Researcher: The target is an archaeal isopentenyl-diphosphate Delta-isomerase.

Target sequence: MEHENMRENVVAVDEDDNPTGTVNRLEAHTGDGIRHRAFTTLIFDKSGRILLAQRSPEKRLWDDHWDGTVASHPVEGQSQKEATRQRLAEELGITEEQYDNVRITDVFEYKRYFENQGVEHEVCTVLKVTLDDTTIDPDPEEVAGVLWAPYKRLYENPKWYRQLDLCPWFEIAVRRDTQDSVE

Starting minibinder: MSLLTEEDREAIRRAVQKIAEVMARYHPGMTPEEEEALDEELMKAFEDYNKVVAELLFRKGRLKLPGEQ

Predicted complex (target, then binder):
Amino acid sequence: MEHENMRENVVAVDEDDNPTGTVNRLEAHTGDGIRHRAFTTLIFDKSGRILLAQRSPEKRLWDDHWDGTVASHPVEGQSQKEATRQRLAEELGITEEQYDNVRITDVFEYKRYFENQGVEHEVCTVLKVTLDDTTIDPDPEEVAGVLWAPYKRLYENPKWYRQLDLCPWFEIAVRRDTQDSVE
Amino acid sequence: MSLLTEEDREAIRRAVQKIAEVMARYHPGMTPEEEEALDEELMKAFEDYNKVVAELLFRKGRLKLPGEQ
């Protein structure tokens, strides 16, 4: 029996996001972890609200945390933009007709342990998408539910922040996106 | 197999929808008093959501008690 399928591998990378090989996903997320390629997509409506998703309680890591909805690992040879388009359709039922483009806006490296159950060590690309049509059909195996939140309150009001148990990659992405907007 | 039933998922969806309905009422013109009252409604909606999820996960044997591995 195959221990892993193609979706069970991640792209290992150096600090500059250059591929160094592929590794088993479980291996990459256990022990001290292995630095690998990832992405997170921030999804907005035209009024500037951000889409949040509650991770399914059935997820292994960061279950029942709030996320910017689409965060995953590109397969070997797949760009972060291609992975974003694929996951928007698979996880949220969002088709290419609902948005104009997918923009890369940031890249950051982070490492976080989740209790004693696993670790994320990623070079994470941040992408932004603005929806023209906000029709969403979430995959219940990935997402427990979705909501539209006022983005400004998310980053300006710490008590909202503390009431939302945010996934670390999402929290970092939002913080980085909003820190330079105040001069 | 260990997946939630459709009824379970609908209950979660309804609880998230209540949170979403409260969040949709925030706007820039709110007074501090209005905002504070809405914050209280939001807290209650989150508490209701957490209760729904905790009960479902406990029934499915997924909720860990303090000190469990």

Modeller: All structures and binding outcomes here are computed predictions, not measurements.

Researcher: The first variant is V16S/F46M. Binder V16, in helix 1, rests against target G145, and F46, in helix 2, against target L164. How does it fare?

Modeller: It is predicted to bind worse, so the starting design stays. No reliable pose emerges. Losing a nonpolar contact or an aromatic ring could be responsible, but the two replacements cannot be separated.

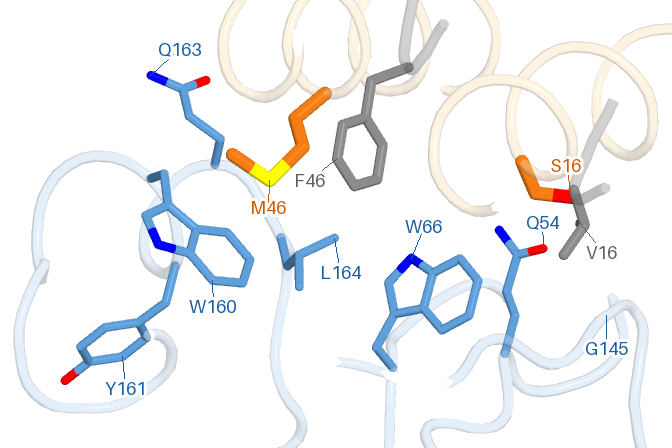
V16S/F46M near target G145 and L164, with old side chains gray, new ones orange and target residues blue. These views use one predicted model apiece and draw its polar contacts as dashes; the text follows the consensus of the predictions, so the two can differ.

Researcher: What about E35D? In helix 2, E35 lies against target R153 and forms a salt bridge with it.

Modeller: It comes out ahead in the prediction and becomes the best design so far. The shorter acid keeps the bridge, although binder D39 loses its own bridge to R153 and V16 leaves target G145. The contacts do not explain the gain.

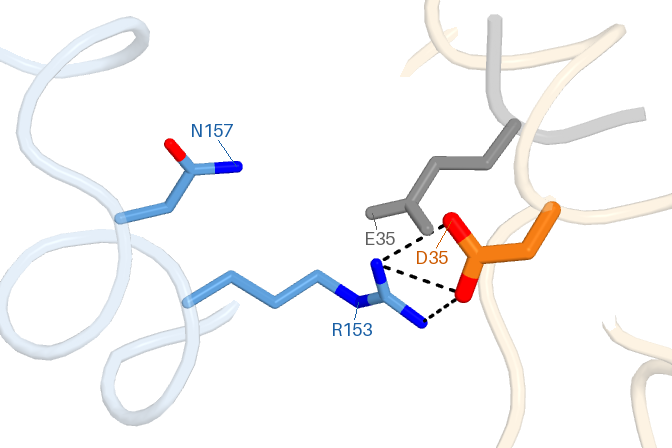
E35D with target R153 and N157.

Researcher: Next is M23A/L57I. M23, in helix 1, packs against target L147, A149 and W160, and its backbone hydrogen-bonds to target R49. L57, in helix 2, grazes target D63 and D64.

Modeller: This is computed to be strongly unfavorable, and its placement is uncertain. Alanine probably cannot fill the hydrophobic space that methionine occupies, though L57I may contribute.

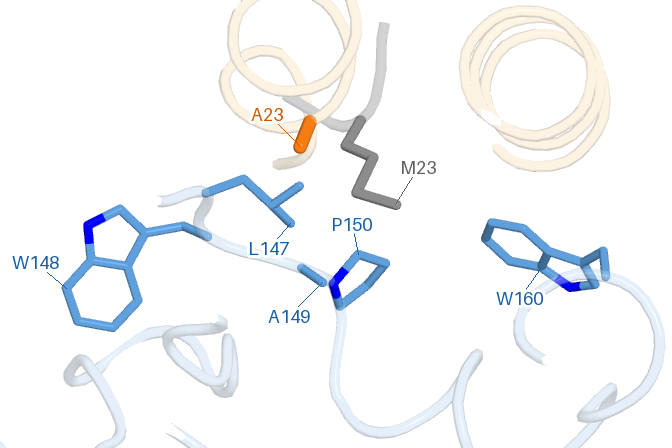
M23A with target L147, A149 and W160.

Researcher: And S2A/E68R, in the terminal loops? S2 hydrogen-bonds to target E58, while E68 has no lasting contact.

Modeller: The prediction is about level, so neither is kept. A2 loses the hydrogen bond, R68 brushes target E115, and V16 regains target G145. The serine's bond appears dispensable.

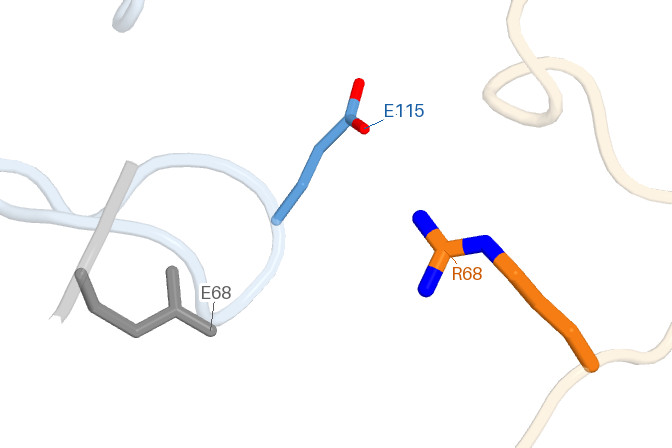
E68R near target E115, with the old binder overlaid on the new pose.

Researcher: M23H/P66T replaces the methionine lying on target L147, A149 and W160, along with a loop proline that has no steady partner.

Modeller: It is predicted to bind far worse, with no trustworthy pose. Histidine is more polar and less flexible than methionine and may fit that patch poorly. Both large losses involve M23, which suggests it matters, although neither isolates it.

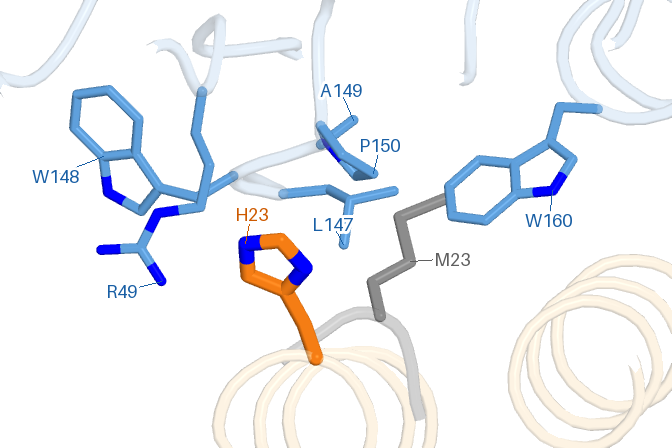
M23H with target R49, L147, A149 and W160.

Researcher: What does S2K/E68Q do? Again, S2 bonds to target E58 and E68 is free.

Modeller: It ties with the best design so far by the score and is set aside. Neither new residue holds a contact, and binder Y49 stops packing on target Q54. A lysine near E58 evidently does not guarantee a salt bridge.

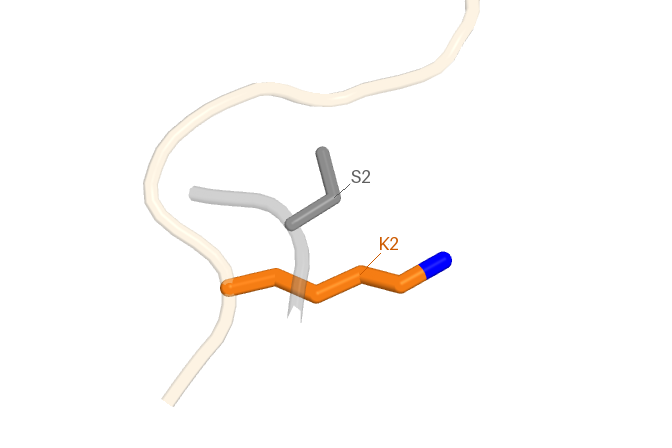
S2K, with the old binder overlaid on the new pose and no target residue close enough to draw.

Researcher: M1P changes the first residue, which only skims target E58.

Modeller: Predicted binding is essentially unchanged, and methionine stays. Proline skims E58 too. Binder F46 gains target W160 and N50 bonds to the backbone of target Q163, without evident benefit.

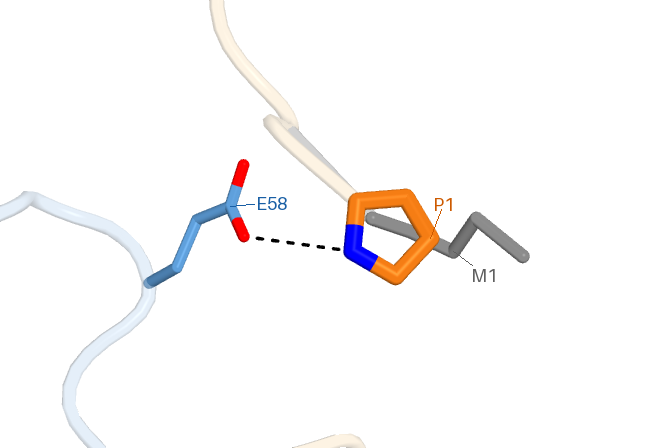
M1P with target E58.

Researcher: How about E40A/L57K in helix 2? E40 has no stable contact, and L57 sits at the edge of target D63 and D64.

Modeller: The pair is superior by the score, and both are carried forward. Neither new side chain has a steady partner, but binder Y49 gains target L164 and N50 bonds to the backbone of target Q163. Lysine may suit the acidic surroundings and alanine may favor the helix, but both explanations are inferences.

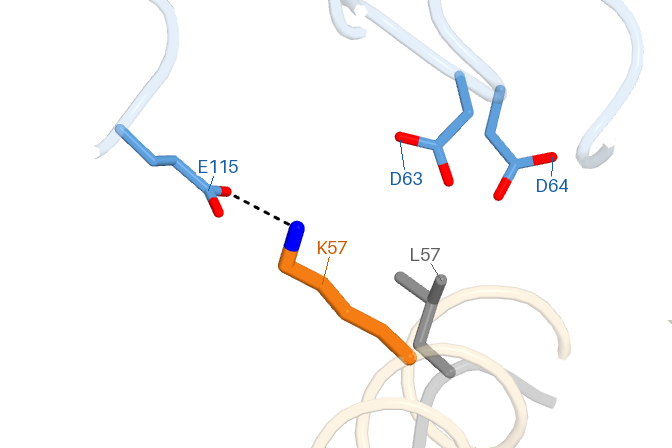
L57K with target D63, D64 and E115.

Researcher: Now Y26L/F46Y/K64S. Loop residue Y26 lies against target R153 and W160, with a backbone bond to target R49. F46 contacts target Q163 and L164, and loop residue K64 has no steady partner.

Modeller: This variant falls behind in the prediction. L26 keeps R49 and W160 but trades R153 for target P150. Y46 adds W160, S64 stays free, and N50 loses its bond. Removing an aromatic ring from beside the arginine could be the cost, though no single replacement can be blamed.

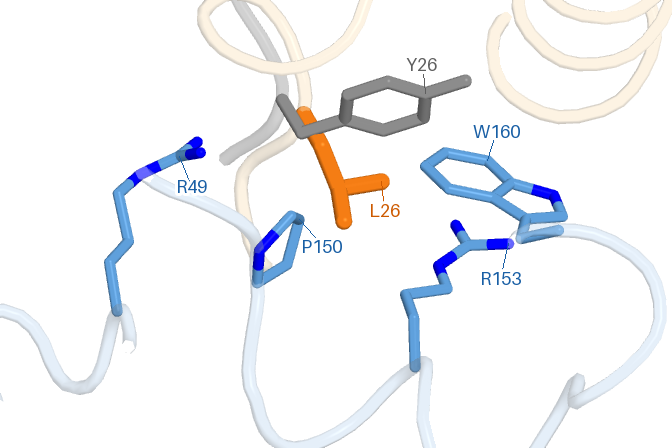
Y26L with target R49, P150, R153 and W160.

Researcher: What of D39R? This helix 2 aspartate lightly touches target N157, K159 and W160.

Modeller: It is computed to be unfavorable. Arginine packs against W160 but brings its positive charge close to K159, so repulsion is a likely cause. Binder Y49 also loses target L164, and N50 its bond to target Q163.

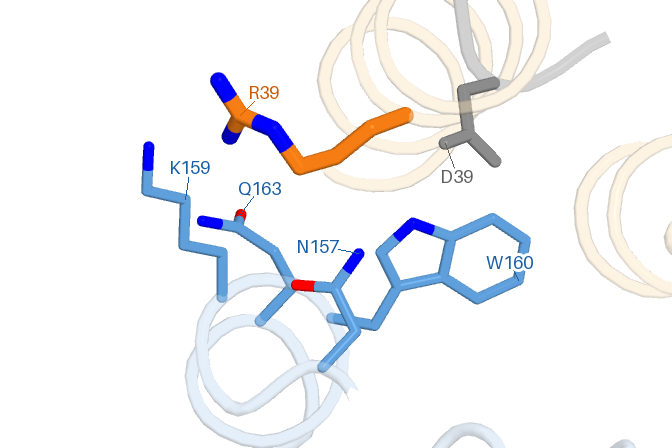
D39R with target N157, K159 and W160.

Researcher: V53I enlarges a helix 2 residue with no persistent contact.

Modeller: The prediction hardly moves, so valine remains. Isoleucine just reaches target Q54, probably too lightly to matter.

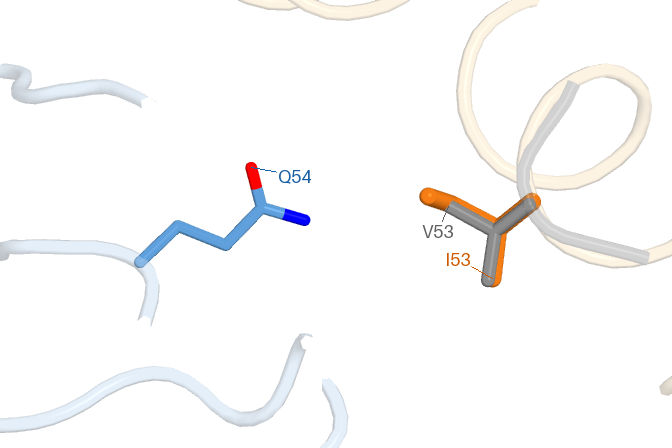
V53I with target Q54.

Researcher: Consider A20G/D39T. A20, in helix 1, grazes target L147, and D39 still borders target N157, K159 and W160.

Modeller: This is predicted to bind better and becomes the best design so far. T39 hydrogen-bonds to target R153 and W160 and packs against K159, while G20 skims target L147 and W148. Binder L4, V16 and K57 gain packing on target E58, V146 and D64, respectively, though M23 leaves L147 and the Y49–L164 and N50–Q163 contacts go. A small, neutral hydrogen-bonding residue plausibly suits this basic patch, but glycine may share the credit.

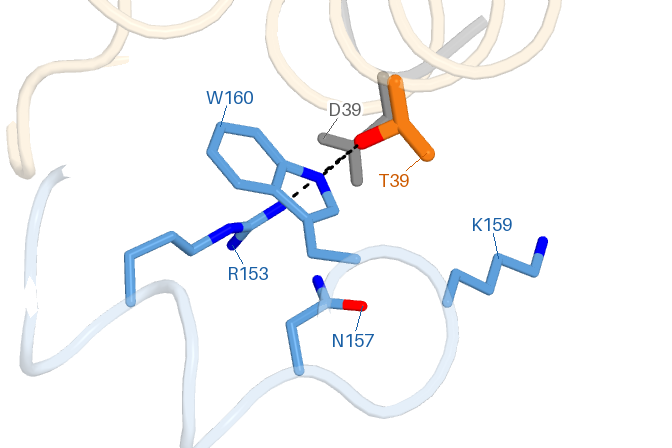
D39T with target R153, K159 and W160.

Researcher: And L3F/N50R? L3, in the opening loop, brushes target E58, while N50, in helix 2, now has no steady partner.

Modeller: It comes out even in the prediction and is not adopted. The F3 backbone bonds to E58 and R50 to target Q163, but binder A24 loses its backbone bond to target R49. These changes may offset one another.

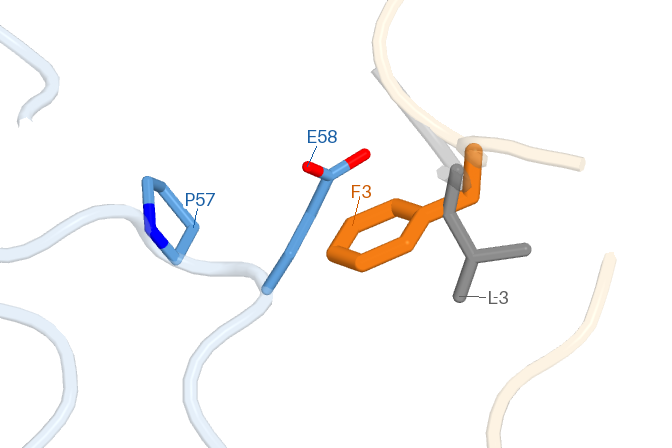
L3F with target P57 and E58.

Researcher: S2K/L63I/E68Q alters both tails. Of these residues, only S2 has a regular contact, its bond to target E58.

Modeller: The computed result is about the same, so nothing is kept. K2 merely grazes E58, I63 and Q68 stay free, and A24 again loses its bond. These tail positions seem tolerant.

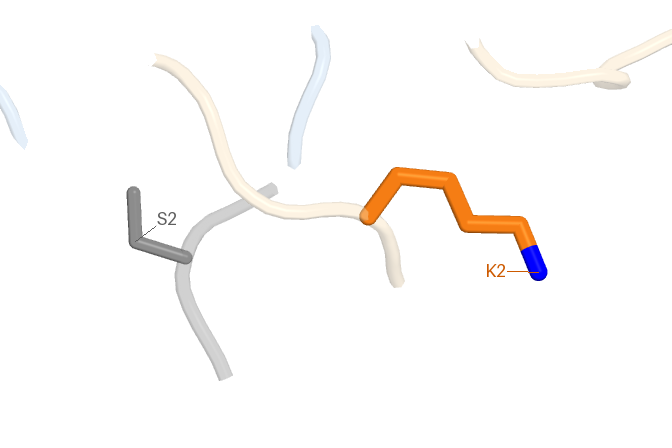
S2K in the overlay of old binder and new pose, with no target residue near enough to show.

Researcher: What about E6D/L42V? E6, in helix 1, makes no lasting contact, and L42, in helix 2, rests on target W160.

Modeller: It is neither superior nor inferior by the score, and is dropped. D6 stays free. V42 still meets W160, as T39 now does, while M23, Y26 and M43 lose packing on target P150, W160 and Q163, respectively. A smaller hydrophobic residue seems sufficient at 42.

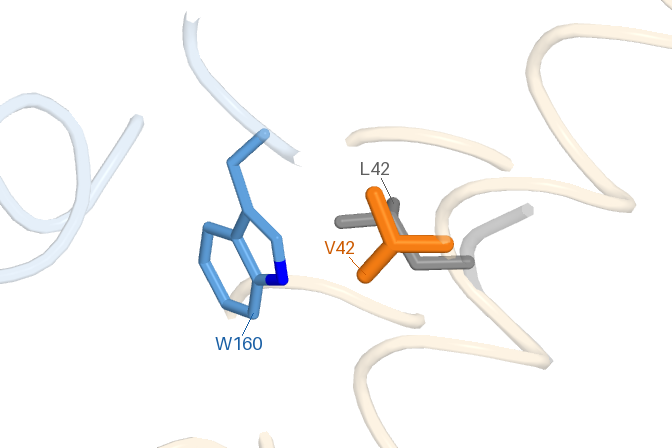
L42V with target W160.

Researcher: Then M1R/M43E/Y49D. M1 is now free. In helix 2, M43 packs against target Q163, and Y49 against target Q54 and W66, also hydrogen-bonding to Q54.

Modeller: The combination is computed to be favorable and is kept. R1 stays free, E43 still lies against Q163, and D49 retains the Q54 bond without the ring's packing. Binder I19 gains W66, R9 gains target P140 and T39 gains target W160, while A24 loses its bond. Removing the ring may let helix 1 settle against W66, but no replacement is isolated.

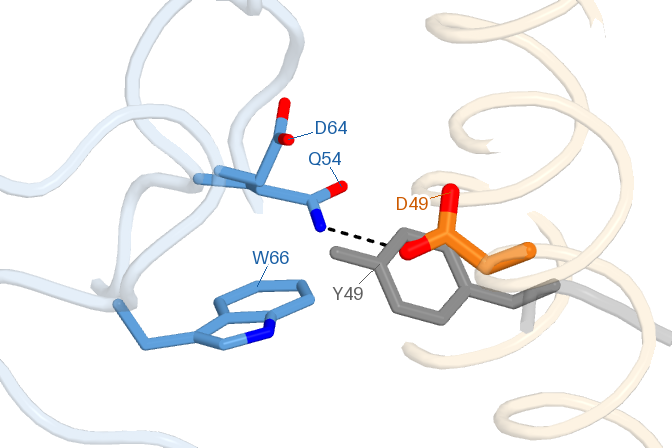
Y49D with target Q54, D64 and W66.

Researcher: Which design is best overall?

Modeller: That one, carrying M1R/A20G/E35D/D39T/E40A/M43E/Y49D/L57K. It is predicted to bind far better than the start, with a confidently modelled interface.

Final sequence: RSLLTEEDREAIRRAVQKIGEVMARYHPGMTPEEDEALTAELEKAFEDDNKVVAELKFRKGRLKLPGEQ

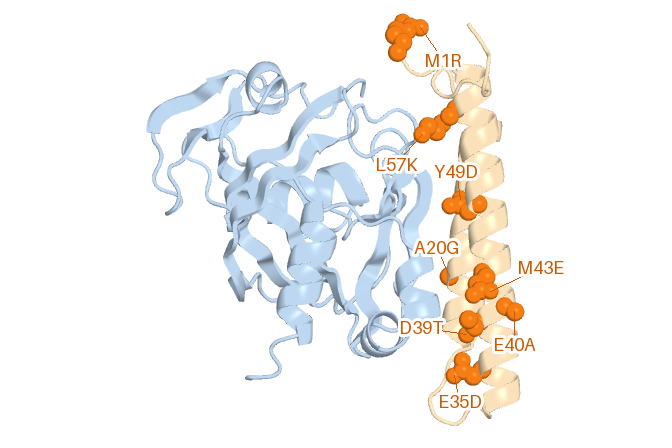
The final complex, with the target pale blue, the binder pale orange and changed side chains as orange spheres.

Researcher: What does this target want from a binder?

Modeller: The predictions favor a hydrophobic core. Binder V16, I19 and F46 meet target W66, with V16 and I19 also covering the strand around L147. M23, Y26 and a nonpolar residue at 42 gather around target W160.

Around that core, they favor a short acid at 35 facing target R153, threonine at 39 bonding to R153 and W160, and a hydrogen-bonding residue at 49 for target Q54. In the final model, binder K57 forms salt bridges with target D63 and D64, and R9 with target E141, while the opening loop holds target E58.

They disfavor positive charge at 39, beside target K159. With less certainty, because the replacements came in groups, they also disfavor alanine or histidine at 23, serine at 16, leucine at 26 and replacing F46. Changes confined to the tails make little predicted difference.